Reading a minibinder's interface with a PepSY domain

The target is a PepSY domain-containing protein from Rhodospirillales, and the sequence here may be just one domain of it.

Target: MILSIRSRPILAAGALAFTLAASPALADDPPPANAQPLSQIIQTLEQQIDVAYFEEIEWNDGRWEVEYIGDDGRKREVHVDPTTAQITERN

Starting binder, 65 residues: ETARMRVLRSYFPLKPLKGGRVAPEHAGTPIIFKSERQAEQALSEEDIKNLAAIFSRYEAARLAQ

Predicted structure:
Amino acid sequence: MILSIRSRPILAAGALAFTLAASPALADDPPPANAQPLSQIIQTLEQQIDVAYFEEIEWNDGRWEVEYIGDDGRKREVHVDPTTAQITERN
Amino acid sequence: ETARMRVLRSYFPLKPLKGGRVAPEHAGTPIIFKSERQAEQALSEEDIKNLAAIFSRYEAARLAQ
């Protein structure tokens, strides 16, 4: 039994059922059950930032990492919280 | 192969990348997953449909530029 908790979570805490051994390089658990859908997150970004087009979107480290080209032609990167859609600019 | 994977593939045909990563074949769909399993776990069927609509709009705008 991998160092899992003896007590069972009753709800969709099936996170304890995720016993796949993940290295830190593979530590991309799926978004949590209460996360907003990615499509809604993208729509929220469209309302808050000026996107000419998206270059790369990736689920990493428990958040969406979004690279885009702004209307000024500069490549930018934001991180988006999957539950709140809070935007954090990398630079 | 799950029913969700069939829906995903019908909206976002995936191509393999290096290291087991996958990305939609359609240009202008910039989402990269580390595996097909990650794609299935991250997106619902409704989400996949909505994303396809969003990125089709960007592709049309980009080609018009």

The target's site spans a loop (Asp28 to Pro31), a helix that begins after Pro37 and includes Leu38 to Glu46, and strand residues from Ala52 to Trp59, plus Trp64. All structures and binding outcomes here are computed estimates, and none has been measured. Each mutant is built on the running best, initially the starting binder, and its swaps carry forward only if it takes that place.

If the binder swap K34N were made, would binding to the target suffer?

Prediction: No, it would hold steady. The binder's loop residue Lys34 forms a salt bridge with target Glu58. Asn34 gives that up and hydrogen-bonds to the backbone of target Ala27, as binder Gln38 now does too. The salt bridge appears replaceable.

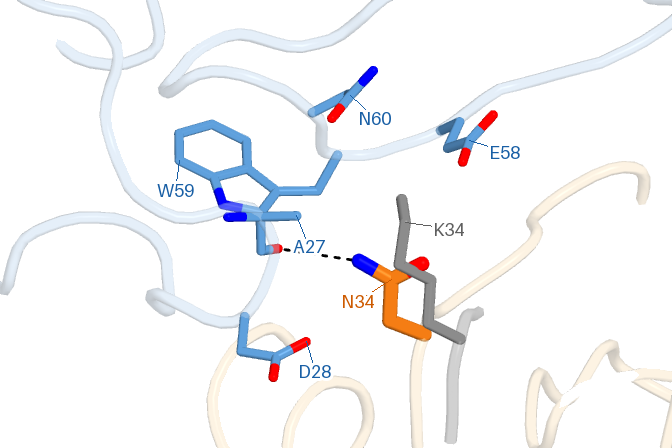
K34N near target Ala27 and Glu58, with the old side chain gray, the new one orange and target residues blue. Only one of the repeated predictions is pictured each time, with dashes for its possible hydrogen bonds; only those that persist from model to model count as bonds in the text.

Does the F55W mutant outperform the running best at binding?

Prediction: No, they perform alike. In the binder's third helix, Phe55 rests against target Phe54 and Ile57. Tryptophan keeps those partners and reaches target Ile42, so this hydrophobic patch seems to accept a larger ring without rewarding it.

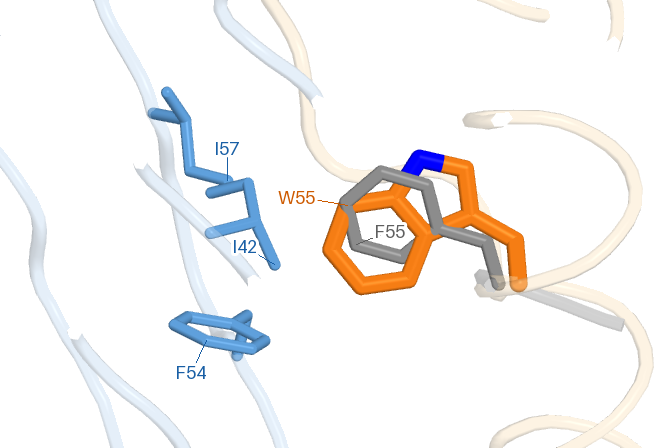
F55W with target Ile42, Phe54 and Ile57.

Would dropping I32N from the panel mean missing a better binder?

Prediction: No, it binds about the same. Ile32, in the binder's third strand, lies against target Glu56 and pairs backbone to backbone with target Ile57. Asparagine preserves this and adds a hydrogen bond to Glu56, while binder Arg21 gains a salt bridge to target Glu58. The backbone pairing may matter more here than the side chain.

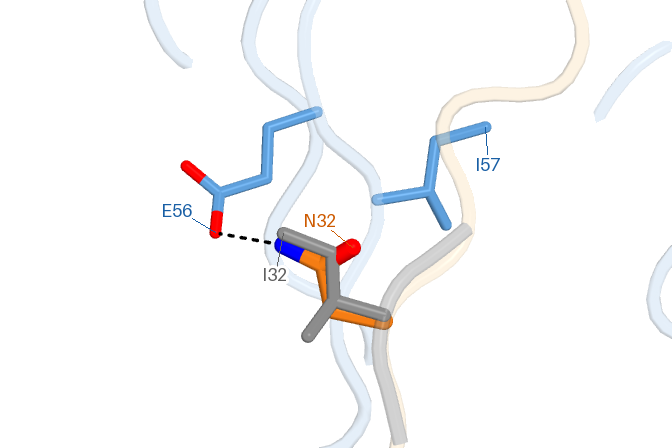
I32N with target Glu56 and Ile57.

Any binding penalty from Q38H together with L51E?

Prediction: Yes, a penalty, and the mutant cannot be placed on the target with confidence. Gln38, in the binder's second helix, only grazes target Asp28 and Trp59, while Leu51, in the third, sits against target Leu38 and Ser39. Putting a charge beside that leucine is a plausible cost, but the swaps are not separated, so neither can take the blame.

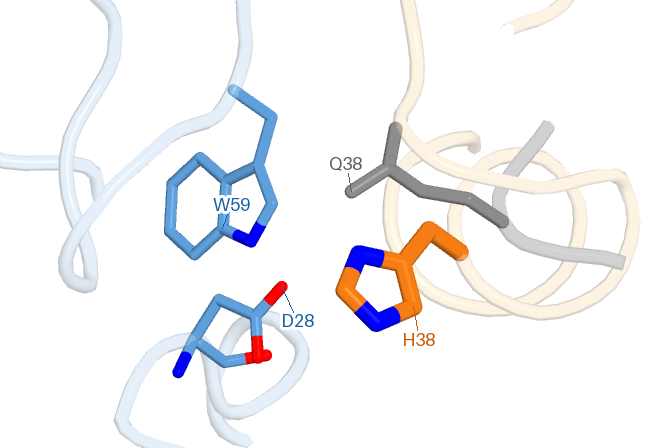
Q38H with target Asp28 and Trp59.

If I31W and D47W were made together, would binding suffer?

Prediction: Yes, severely, with no reliable bound arrangement. In the running best, binder strand residue Ile31 leans on target Ile57. Asp47, in the binder's third helix, nestles against target Pro37 and Leu38 and hydrogen-bonds to the backbone of Leu38 and Ser39 and to the Ser39 side chain. Either tryptophan might crowd its neighbors.

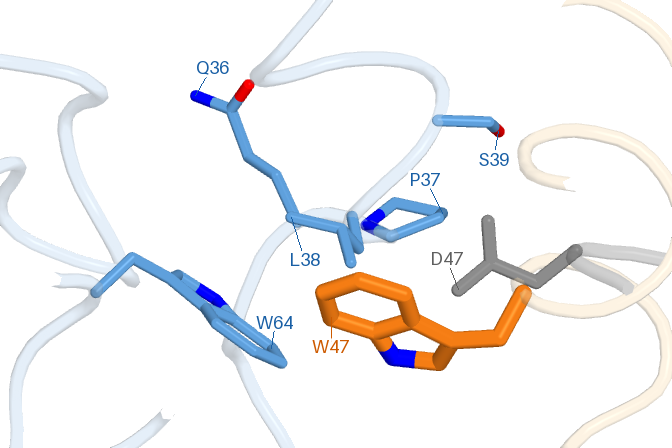
D47W laid onto the earlier design's pose, with target Pro37, Leu38, Ser39 and Trp64.

Does D47W alone outperform the running best?

Prediction: No, it underperforms badly, again without a dependable pose. This swap is enough for a large loss, which leaves the effect of I31W unknown. Backbone NH groups at the start of a helix lack partners within it, and binder Asp47 offers them oxygen atoms at target Leu38 and Ser39. Tryptophan cannot do that.

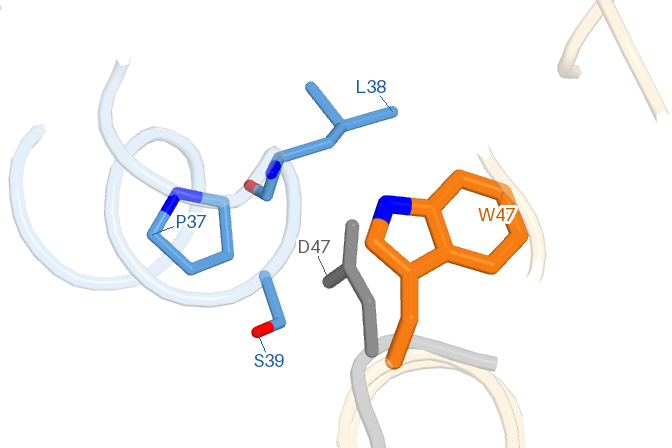
D47W with target Pro37, Leu38 and Ser39.

Would leaving out D47F mean missing a better binder?

Prediction: No, drop it; binding declines sharply and the binder's placement becomes uncertain. Phenylalanine is smaller than tryptophan but has no polar side-chain atoms. It probably covers the start of the target helix without replacing the aspartate's hydrogen bonds.

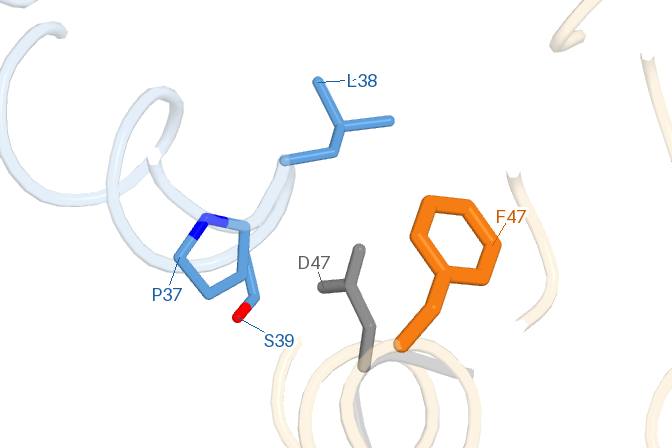
D47F with target Pro37, Leu38 and Ser39.

Any binding penalty from K34M?

Prediction: None, and no bonus either. The binder loop trades its salt bridge to target Glu58 for methionine packing against target Trp64, and binder Gln38 gains a hydrogen bond to the backbone of target Asp28. As with asparagine, position 34 seems to manage without a charge.

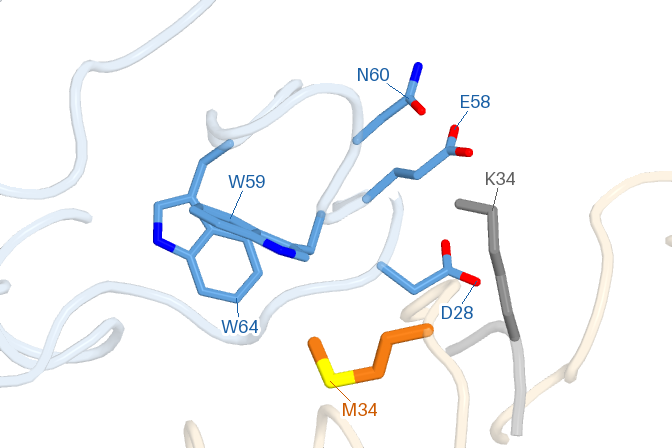
K34M with target Glu58 and Trp64.

If A42K were made, would binding suffer?

Prediction: No, it would stay level. Ala42, in the binder's second helix, touches target Pro31. The longer lysine lies against target Trp59 and Trp64 instead, and binder Gln41 loses touch with target Pro30. The gains and losses may simply cancel.

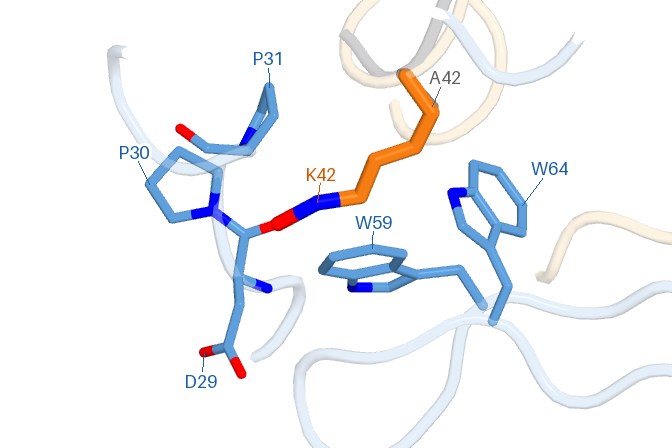
A42K with target Pro30, Pro31, Trp59 and Trp64.

Does the R37K mutant outperform the running best?

Prediction: No, the two are comparable. Neither arginine nor lysine at this position in the binder's second helix makes lasting contact with the target. The swap also preserves the positive charge, so little changes.

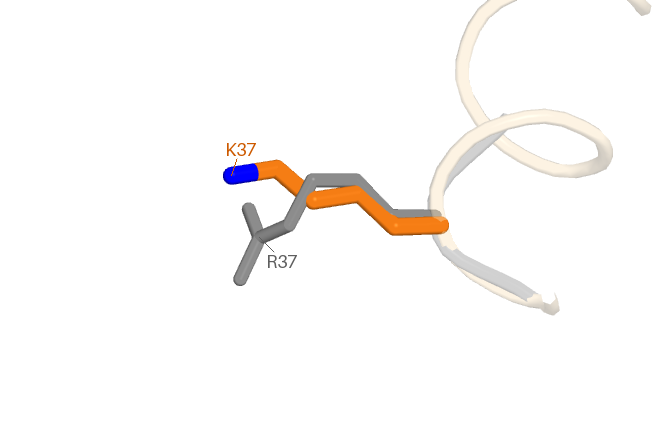
R37K, with no target residue close enough to be drawn.

Would setting D47K aside mean missing a better binder?

Prediction: No, binding falls steeply, and no convincing pose emerges. Lysine is polar, but it is long and positive, and it donates hydrogen bonds where the backbone of target Leu38 and Ser39 likely needs an acceptor. Polarity alone appears insufficient at binder position 47.

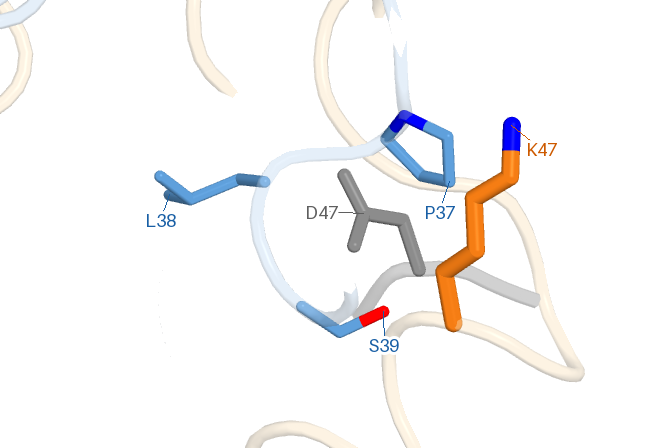
D47K with target Pro37, Leu38 and Ser39.

Any binding penalty from D47S?

Prediction: None; it's a bonus, and this mutant becomes the running best. Binder Ser47 still touches target Pro37 and hydrogen-bonds to the backbone of Leu38 and Ser39, though it loses the Leu38 packing and the bond to the Ser39 side chain. Serine, like aspartate, offers an accepting oxygen on a short side chain, which may explain why it fits where tryptophan, phenylalanine and lysine do not.

Elsewhere, binder Gln38 gains packing and a hydrogen bond with target Trp59, and binder Ala42 reaches target Trp64. Binder Gln41, Phe55 and Tyr58 each shed some packing, so the source of the gain is unclear.

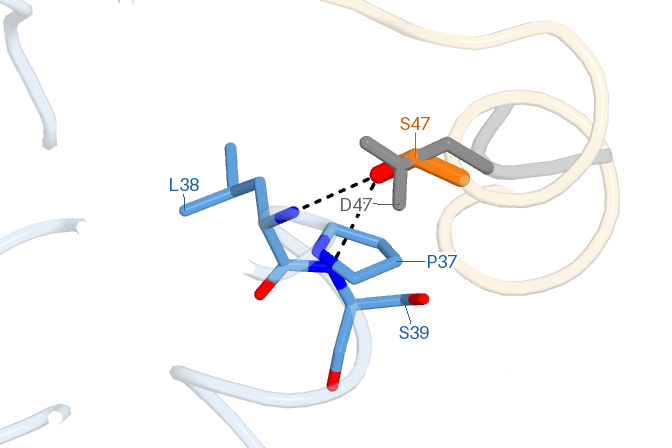
D47S with target Pro37, Leu38 and Ser39.

If P30A were added, would binding suffer?

Prediction: No, it would improve greatly, and the running best now carries P30A and D47S. Pro30, in the binder's third strand, sits against target Phe54 and Glu55 and pairs with the backbone of Ile57. Alanine loses the packing but pairs with both Glu55 and Ile57. Proline has no backbone NH to donate, so replacing it probably lets the strands pair more fully.

Binder Thr29 also gains packing and a backbone bond at target Phe54, and binder Ile31 reaches target Leu38. These additions apparently outweigh the contacts lost at binder Gln38, Ala42 and Ser47.

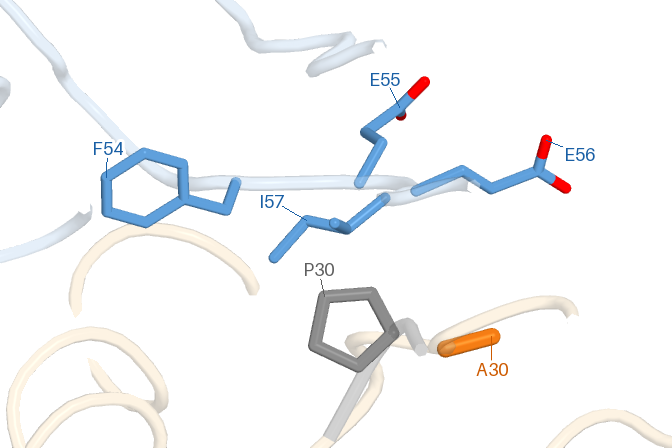
P30A with target Phe54, Glu55, Glu56 and Ile57.

Does the A30Y mutant outperform the running best?

Prediction: No, they perform alike, so alanine stays. Binder Tyr30 makes the same backbone bonds to target Glu55 and Ile57, and its ring adds no steady contact. A match between such different side chains supports the idea that the backbone NH is what counts.

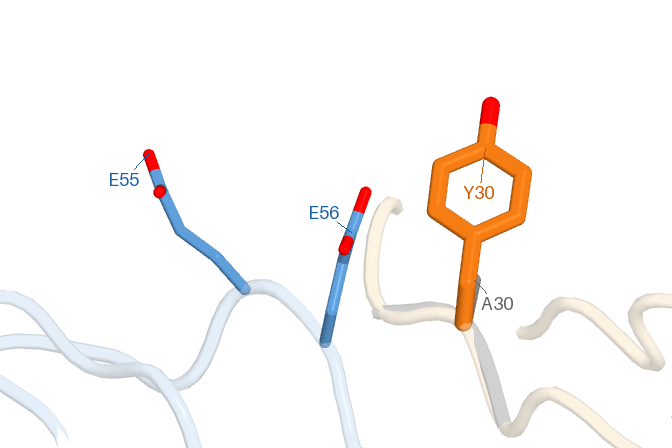
A30Y with target Glu55 and Glu56.

Would skipping the pair K34A and S47D mean missing a better binder?

Prediction: Yes, keep it; it binds better and becomes the running best, with P30A retained. Binder Lys34, which by now hydrogen-bonds to target Asn60, gives way to an alanine that only brushes target Asp28. Binder Ser47 has been bonding just to the backbone of target Ser39. The returning aspartate also engages the Leu38 backbone, the Ser39 side chain and Pro37.

Binder Arg21 gains a salt bridge to target Glu58 and binder Gln38 bonds to the backbone of target Asp29, while binder Leu51 loses target Ile42. The fuller bonding at the helix start may help, but neither swap can be credited alone, especially as serine beat aspartate in the earlier background.

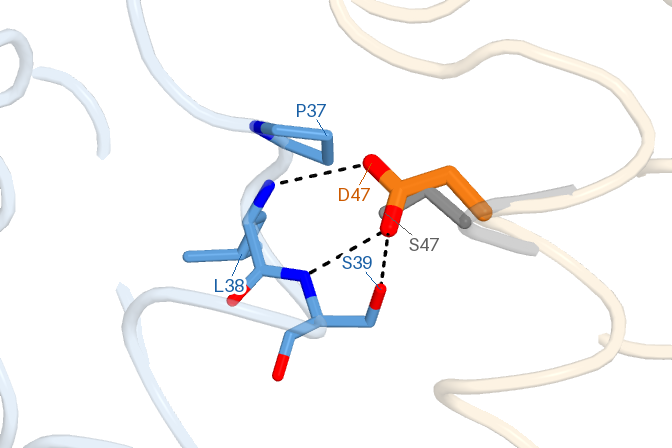
S47D with target Pro37, Leu38 and Ser39.

Any binding penalty from A61R?

Prediction: None, and no benefit either. Ala61, late in the binder's third helix, makes only glancing contact with target Ala52 and Tyr53. Arginine hydrogen-bonds to the backbone of target Val51 and Ala52, but binder Arg62 loses its bond to the backbone of target Phe54, and binder Gln65 leaves target Tyr53. This looks like an even trade.

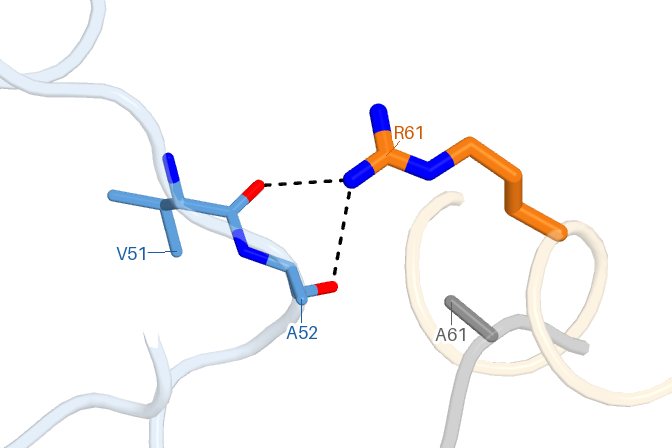
A61R with target Val51 and Ala52, the old binder laid onto the new pose.

If P24V were made, would binding suffer?

Prediction: Yes, it would. Neither proline nor valine at this position in the binder's second strand holds a contact with the target, so the contacts do not explain the loss. Proline's rigidity may help shape the binder, but that is a guess.

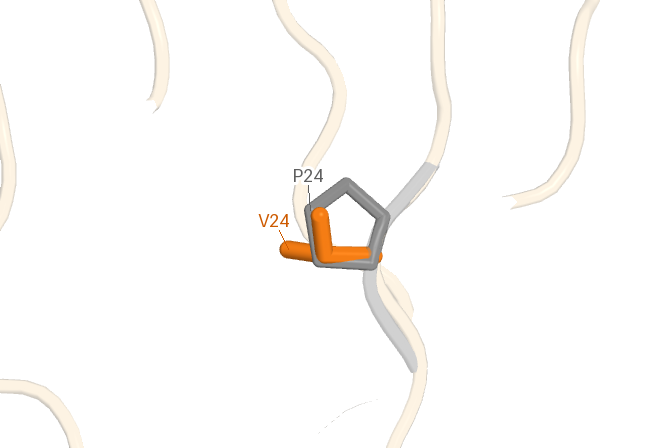
P24V, with no target residue near enough to be drawn.

Does the I31F mutant outperform the running best?

Prediction: No, it falls far short. Binder Ile31 fits against target Leu38 and Ile57, whereas phenylalanine keeps only Ile57. Binder Ile32 loses its backbone pairing with target Trp59, and binder Gln38 loses target Asp29 and Trp59. Binder Ile54 and Phe55 gain packing on target Ile42 and Phe54, respectively, but the ring seems too bulky to let the strands stay fully paired.

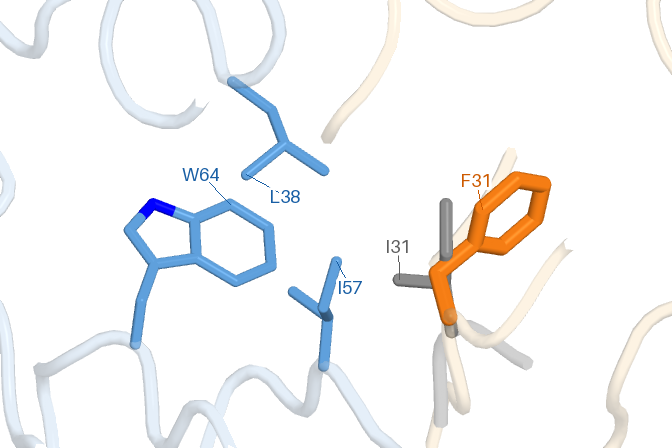
I31F with target Leu38, Ile57 and Trp64.

The best design overall comes from the K34A and S47D mutant. With Asp47 restored, it differs from the start only by P30A and K34A. It is predicted to bind far better than the starting binder, and its interface is modelled with confidence.

Final binder: ETARMRVLRSYFPLKPLKGGRVAPEHAGTAIIFASERQAEQALSEEDIKNLAAIFSRYEAARLAQ

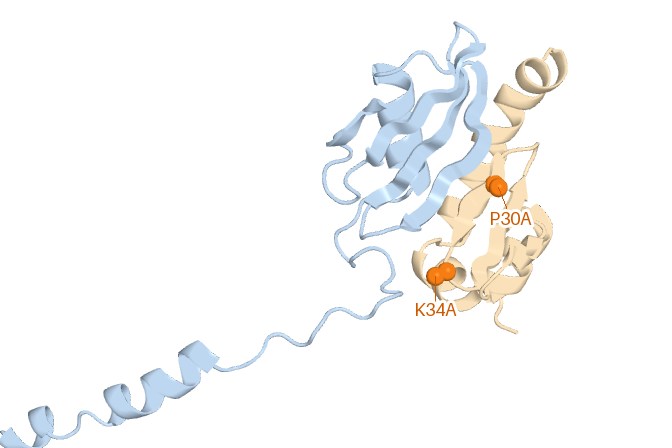
The whole final complex, with the target pale blue, the binder pale orange and the side chains that differ from the start as orange spheres.

What does this target want? The predictions favor a binder strand that pairs with the backbone of target Glu55, Ile57 and Trp59. Binder position 30 does best with a free backbone NH, from alanine or tyrosine alike, and position 31 prefers isoleucine to phenylalanine against target Leu38 and Ile57. At binder position 47, they favor a short hydrogen-bond acceptor, aspartate or serine, facing the start of the target helix.

The binder's third helix supplies much of the remaining modelled interface. Hydrophobic Leu51, Ile54 and Phe55 cover target Leu38, Ser39, Gln43 and Ile57, while binder Arg57 and Tyr58 engage target Glu46, though of these only Phe55 is swapped alone. Binder positions 32, 34, 37, 42, 55 and 61 tolerate the swaps tried, and new contacts there bring no predicted gain by themselves. The computed outcomes argue against proline at binder position 30, phenylalanine at 31, aromatic rings or lysine at 47, valine at 24, and Q38H combined with L51E.